The target was a glyoxalase from Pseudomonadota.

Target sequence: MIFHASIPARDPQRAASVLAELWGGFIAPFAVFPGSWIAVAGDERGTVIEVYPAGRVLHPAGAEPGVLPADAPPVRYSAFHLAVATKLPAEDVIAIGHREGWRAERCTRGNRFFDVIELWIDNATLIECLTDEMQADYLAFATPDNFRAMANAAPPR

Starting binder: NSMTSAEYKEFLRQRESFIKFLERLAERAERRGETFDYSKYDLNDPEQFAKLARDIFFGDGDFLFSFSAQ

Backbone model:
Amino acid sequence: MIFHASIPARDPQRAASVLAELWGGFIAPFAVFPGSWIAVAGDERGTVIEVYPAGRVLHPAGAEPGVLPADAPPVRYSAFHLAVATKLPAEDVIAIGHREGWRAERCTRGNRFFDVIELWIDNATLIECLTDEMQADYLAFATPDNFRAMANAAPPR
Amino acid sequence: NSMTSAEYKEFLRQRESFIKFLERLAERAERRGETFDYSKYDLNDPEQFAKLARDIFFGDGDFLFSFSAQ
């Protein structure tokens, strides 16, 4: 399980609002980092996505333990991405992306294992959105036993 | 074949989970008007199970799917 993660956005409040729409949750300002917002899923595991203004990053504290905020030039693309559940139908997720001017498209993963909606916040940050049906397909694929079978079947390297 | 009892129990757990996944793939294929066919593999045989898993996870799985004739 992952309790929370953070992403950058040009408009953190707007991006957090979109994430909250996907969850049927809510947003709040993130007081620790001014201009940041959180999207709260409202689940029983405390699931939150923190949204920082683009260019605001975290770095390790100097001589003292802790995390310090810093500024850095925004990066356009990253390997970092999240997959999130949504109760919305696929067409509503796509419509939300298009409303915001963001790429949003239904895509297939693997050899037809499951679909996601790729939602590209700011056309830069990937959020994979899984409807209830997509989650069922994902969970049938993503069992520990299937991952063990996959590891056992892997070609030699 | 020289599987231990523990290895055979692990195979059975993996097969049970994998069959549920295959059933989801078949349901998805049916919604697309396709047939998902893995009948050439005997999933009771650990070597054939491993071959199907390899083809699905690492190979070109397209040969397992065909458009329905009806």
């Amino acid at each position: 399980m992952i309790f929370h993660a953070s992403i950058p956005a040009r408009d953190p409040q707007r991006a957090a609002s979109v994430l909250a729409e996907l969850w049927g949750g809510f947003i709040a300002p993130f007081a620790v980092f001014p201009g940041s917002w959180i999207a709260v899923a409202g689940d029983e595991r405390g699931t939150v996505i923190e949204v920082y203004p683009a260019g605001r990053v975290l770095h390790p504290a100097g001589a003292e333990p802790g995390v310090l905020p810093a500024d850095a030039p925004p990066v356009r693309y990253s390997a970092f991405h999240l997959a999130v559940a949504t109760k919305l139908p696929a067409e509503d997720v796509i419509a939300i992306g298009h409303r915001e001017g963001w790429r949003a498209e239904r895509c297939t993963r693997g050899n037809r294992f499951f679909d996601v909606i790729e939602l590209w916040i700011d056309n830069a940050t990937l959020i994979e959105c899984l409807t209830d049906e997509m989650q069922a397909d994902y969970l049938a694929f993503a069992t520990p036993d299937n991952f063990r079978a996959m590891a056992n079947a892997a070609p030699p390297r | 074949n020289s599987m231990t009892s523990a290895e055979y129990k692990e195979f059975l757990r993996q097969r049970e989970s994998f069959i549920k996944f295959l059933e989801r793939l078949a349901e998805r294929a049916e919604r697309r008007g396709e047939t998902f066919d893995y009948s050439k593999y005997d999933l009771n045989d650990p070597e054939q199970f491993a071959k199907l898993a390899r083809d699905i996870f690492f190979g070109d799985g397209d040969f397992l799917f065909s458009f329905s004739a009806q």

Every structure and effect described here is a model's prediction, untested by experiment.

## Leu25Phe and Phe57Leu

With Leu25Phe and Phe57Leu, the binder's predicted affinity fell sharply. In the parent sequence, our best design at any given point, Leu25 in the first helix and Phe57 in the second both rested on the target's Phe113. Phe57 also reached the target's Phe141 and Met150. The mutant could not be placed reliably, so we could not tell whether added bulk or lost bulk was responsible.

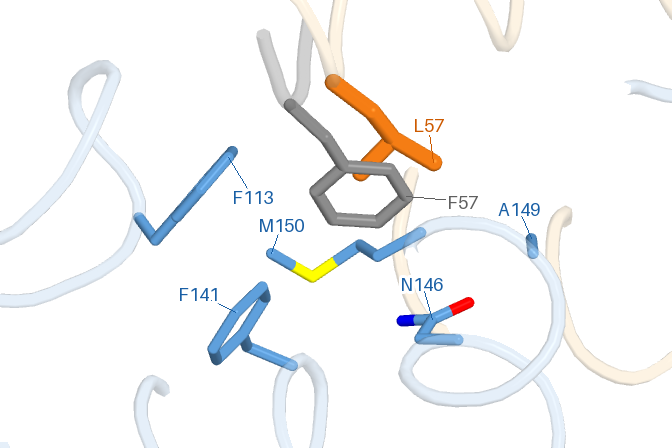
Phe57Leu near target Phe113, Phe141 and Met150, with the old side chain gray, the new one orange and the target's residues blue. Throughout, dashed lines are the polar contacts of just the one model drawn; the discussion ignores those that don't recur across predictions.

## Arg31Trp and Phe57Ile

The mutant carrying Arg31Trp and Phe57Ile performed worse than the parent sequence in the model. Arg31, in the first helix, had formed salt bridges with the target's Glu133 and Asp137, whereas uncharged tryptophan found no lasting partner. Ile57 still touched target Phe113 and Met150 but no longer reached Phe141. Either loss could have contributed.

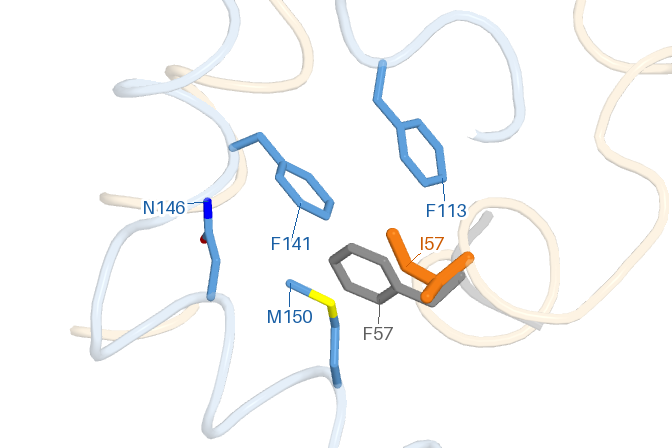
Phe57Ile near target Phe113, Phe141 and Met150.

## Phe65Tyr

The binding prediction for Phe65Tyr was a gain. This residue, in the binder's second strand, lay against the target's Arg112 before and after. A hydroxyl may suit that polar neighbor, but the contacts showed no clear reason for the improvement. This mutant became the parent sequence.

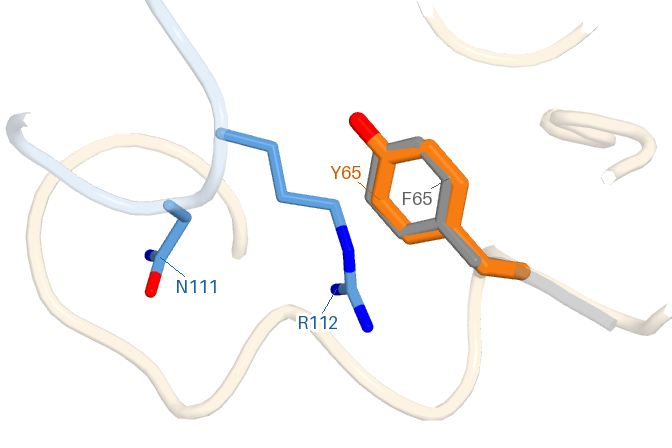
Phe65Tyr beside target Asn111 and Arg112.

## Ile56Leu and Asp62Glu

According to the prediction, Ile56Leu and Asp62Glu made the binder better at holding the target. Leu56, in the second helix, kept the backbone hydrogen bond to target Asn111 and the packing against Phe113. Glu62, in the following loop, kept the salt bridge to target Arg112.

The differences lay elsewhere. The binder's Tyr65 gained a hydrogen bond to the backbone of target Asn111, and its Arg13 paired with target Asp145, though close to the like-charged Arg148. Binder Gln14 and Ser17 lost some packing. These conservative changes may have adjusted the overall fit, and both were carried forward.

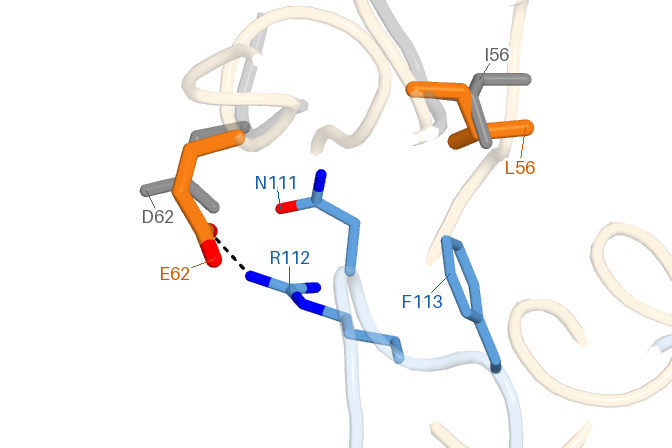
Ile56Leu and Asp62Glu with target Asn111, Arg112 and Phe113.

## Leu25Met and Ala53Val

Under Leu25Met and Ala53Val, predicted binding was essentially unaffected. Methionine took over leucine's contact with target Phe113. In the second helix, valine packed against the target's Ala149 and Ala153, which alanine had only grazed. Meanwhile, binder Arg28 lost its contact with target Phe114 and its salt bridge to Asp115, so gains and losses may have cancelled. We stayed with the parent sequence.

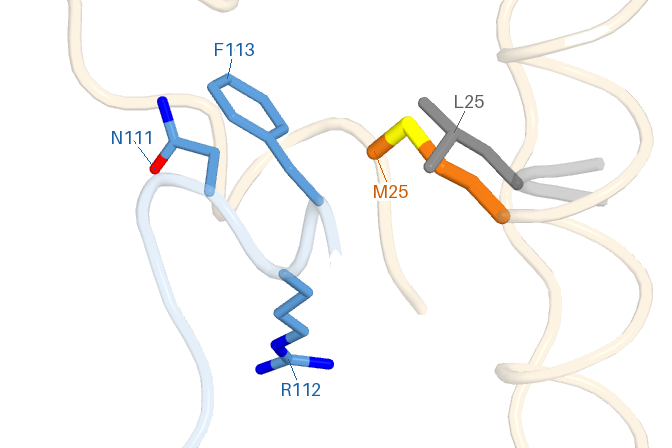
Leu25Met near target Asn111, Arg112 and Phe113.

## Phe57Glu and Tyr65Lys

With Phe57Glu and Tyr65Lys, predicted affinity dropped steeply. No dependable complex emerged, so any explanation rested on the old contacts. Glutamate would have put a charge among the target's hydrophobic Phe113, Phe141 and Met150. Lysine would have replaced the ring lying on target Arg112 with a like charge. Both looked unfavorable.

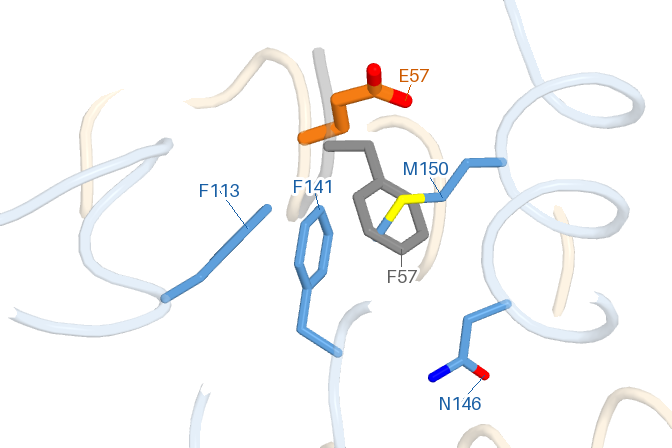
Phe57Glu near target Phe113, Phe141 and Met150.

## Phe21Leu

The Phe21Leu mutant was predicted to perform worse than the parent sequence. From the first helix, leucine touched the same target residues as phenylalanine had: Phe113, Ala140 and Phe141. Elsewhere, binder Arg13 lost its salt bridge to target Asp145, while binder Gln14 regained packing against target Arg148 and Ala149. The smaller side chain may have fitted less snugly in this particular sequence, though the contacts did not establish that.

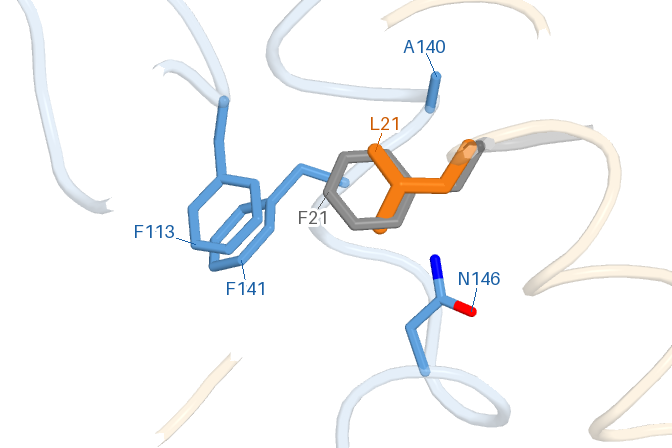
Phe21Leu near target Phe113, Ala140 and Phe141.

## Phe21Leu and Ala53Val

For Phe21Leu together with Ala53Val, the computed result was a loss of binding. Leu21 kept phenylalanine's partners, and Val53 reached target Ala149 and Ala153. However, binder Phe58 lost touch with that same Ala153, and the bridge from binder Arg13 to target Asp145 disappeared. Valine's added packing did not make up the deficit.

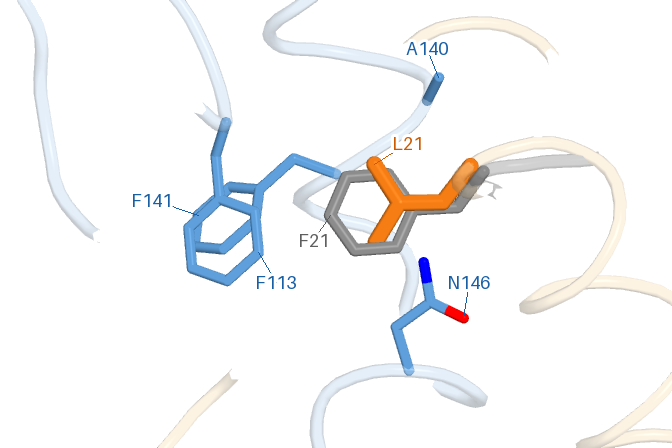
Phe21Leu with target Phe113, Ala140, Phe141 and Asn146.

## Glu10Asp, Phe21Leu, Leu25Met and Asp55Leu

According to the model, Glu10Asp, Phe21Leu, Leu25Met and Asp55Leu together improved the binder's hold on the target. Position 10, in the first helix, made no persistent contact either way, and position 55, in the second, only brushed target Asn111. Leu21 and Met25 kept their predecessors' partners, including target Phe113.

Notice that Phe21Leu had been unfavorable alone, and that binder Arg13 lost its salt bridge here too. Leucine's effect apparently depended on the surrounding sequence. Flexible methionine may have accommodated it, or removing the charge at 55 may have helped, but the contacts did not explain the gain. All four changes entered the parent sequence.

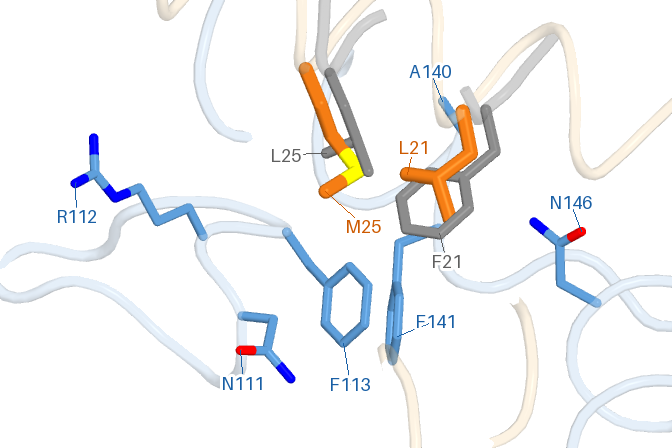
Phe21Leu and Leu25Met near target Phe113, Ala140 and Phe141.

## Arg13Glu, Arg24Lys, Arg28His and Asp60Asn

Under Arg13Glu, Arg24Lys, Arg28His and Asp60Asn, predicted binding was far worse. The first three changes lay along the first helix. Arg28 had hydrogen-bonded to the backbone of target Arg112 and Phe113 and formed a salt bridge with Asp137. The shorter histidine kept none of these bonds. Glu13 brought a negative charge near target Asp145.

The other changes looked milder: Lys24 preserved the bridge to target Asp137, and loop position 60 still only skimmed target Asn111. The lost arginine network and the new repulsion were the likeliest causes, though neither was isolated.

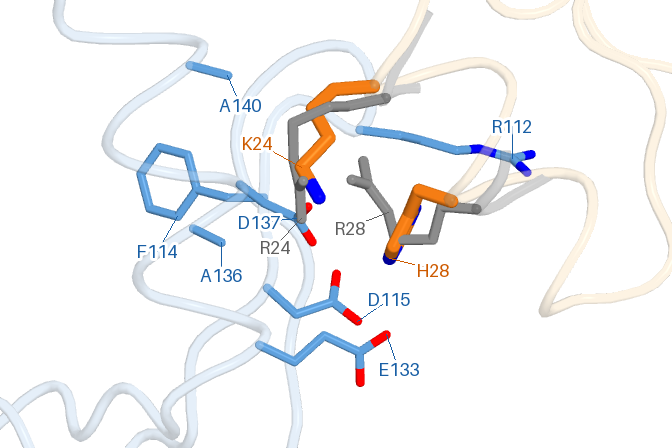
Arg24Lys and Arg28His near target Arg112, Asp115, Ala136, Asp137 and Ala140.

## Glu34Gln and Ala50Ser

With Glu34Gln and Ala50Ser, predicted affinity stayed about where it was. In the binder's first strand, glutamine replaced a salt bridge to target Arg112 with a hydrogen bond. Position 50, in the second helix, remained at the fringe near target Ala153. A neutral polar partner seemed sufficient at 34, perhaps because binder Glu62 also served that arginine. Neither change was kept.

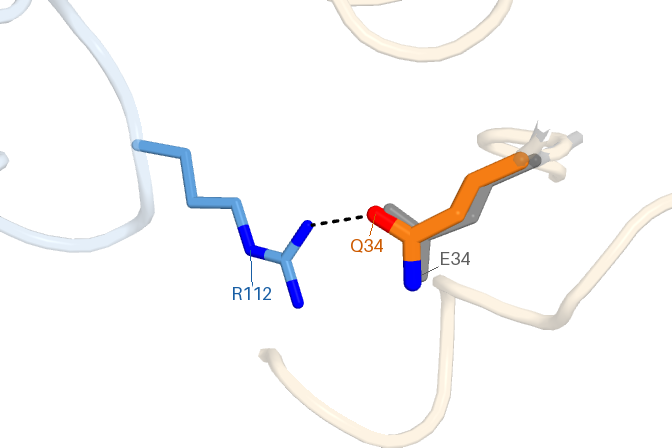
Glu34Gln beside target Arg112.

## Leu56Tyr and Phe58Pro

The mutant with Leu56Tyr and Phe58Pro performed far worse than the parent sequence in the prediction. Leu56 had fitted against target Asn111 and Phe113, while Phe58 had covered target Met150, Ala153, Ala154 and Pro155. The model found no convincing arrangement for the mutant. Tyrosine may have been too bulky, and proline, besides removing the aromatic surface, may have distorted the end of the second helix.

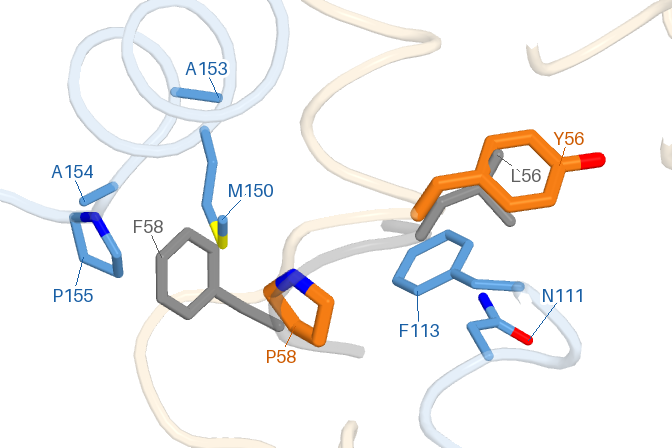
Leu56Tyr and Phe58Pro near target Asn111, Phe113, Met150 and Pro155.

## Glu16Lys and Asp60Asn

The binding prediction for Glu16Lys and Asp60Asn was no real change. Position 16, in the first helix, had no stable target contact with either charge, and position 60 stayed on the margin of target Asn111. Charge seemed to matter little at these peripheral sites, and the parent sequence stood.

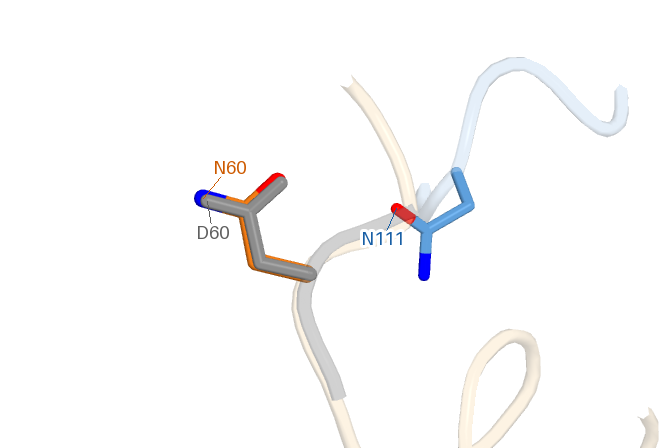
Asp60Asn beside target Asn111.

## Arg13Ser and Tyr65Phe

According to the prediction, Arg13Ser and Tyr65Phe left the binder no better or worse at holding the target. Serine formed a hydrogen bond to target Asp145, which arginine scarcely touched in this parent sequence. Phe65 still lay on target Arg112 but lost the hydrogen bond to the backbone of Asn111. One bond may have offset the other, which would fit tyrosine's earlier advantage. We retained Arg13 and Tyr65.

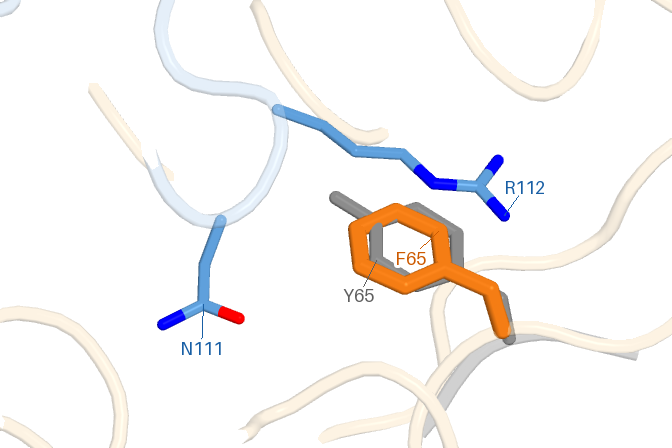
Tyr65Phe beside target Asn111 and Arg112.

## Arg32His

Under Arg32His, computed binding was largely unaffected. Arg32, at the end of the first helix, had formed a salt bridge with target Asp115 while sitting near the positive Arg106. Histidine made no sustained contact, so it plausibly gave up an attraction and a repulsion together. Arginine stayed.

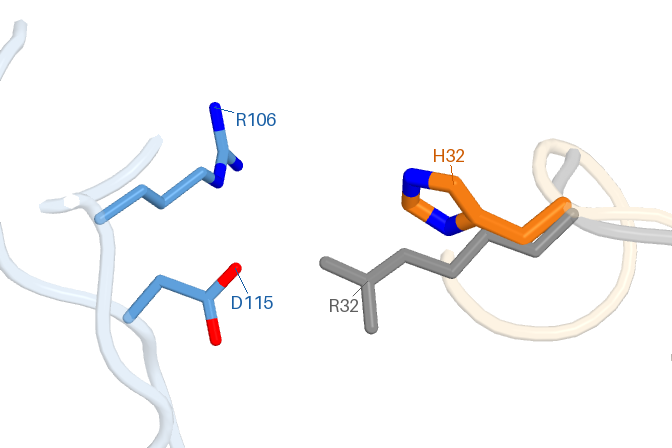
Arg32His near target Arg106 and Asp115.

## Ala53Val and Gly61Ala

With Ala53Val and Gly61Ala, predicted affinity rose. Valine again filled space against target Ala149 and Ala153. In the loop, Ala61 kept glycine's backbone hydrogen bond to target Asn111 and added packing against it, although binder Leu56 and Phe58 gave up packing on Asn111 and Ala153, respectively.

Valine had brought no net gain in earlier combinations, so the benefit may have come from alanine, perhaps by stiffening the loop, or from the pair in this setting. Both changes were kept.

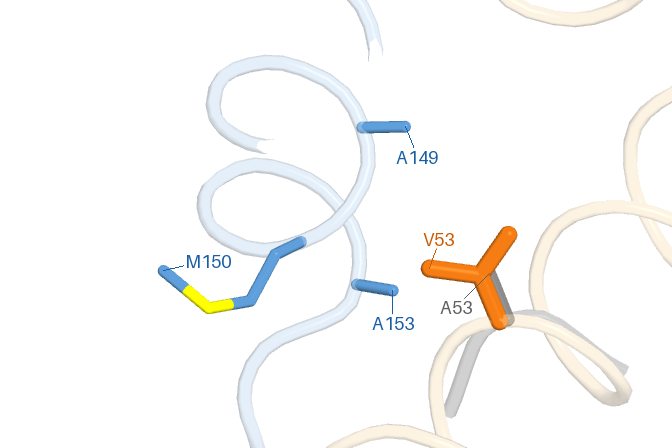
Ala53Val near target Ala149, Met150 and Ala153.

## The resulting design and its interface

That mutant was the best overall, with a confidently modelled interface and far better predicted binding than the starting design.

Final binder: NSMTSAEYKDFLRQRESFIKLLERMAERAERRGETFDYSKYDLNDPEQFAKLVRLLFFGDAEFLYSFSAQ

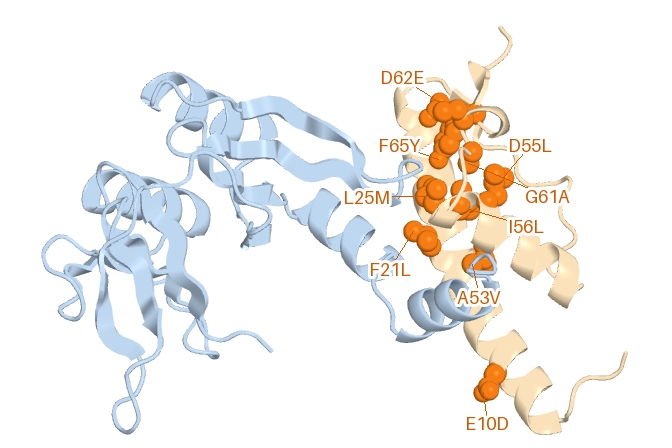
The whole final complex, with the target pale blue, the binder pale orange and side chains that differ from the start as orange spheres.

So what did this target want? The predictions favored hydrophobic cover for its Phe113, Phe141 and Met150, supplied by binder positions 21, 25 and 56 to 58. They favored phenylalanine at 57 and 58 and leucine at 56, with leucine at 21 helping only as part of a combination that included Met25. Valine at 53 fitted the target's neighboring alanines.

Around that core, they favored positive side chains at binder positions 24, 28 and 31, especially arginine at 28, facing target Glu133 and Asp137. Target Arg112 was best met by an acid at 62, an acid or amide at 34, and an aromatic ring, preferably tyrosine, at 65. The binder's backbone from 55 to 61 supplied hydrogen bonds to target Asn111, with alanine at 61 adding packing.

Although these came from combined changes, the predictions argued against shrinking or charging position 57, enlarging 56, putting proline at 58, removing the long arginine at 28, and placing like charges opposite target Asp145 or Arg112.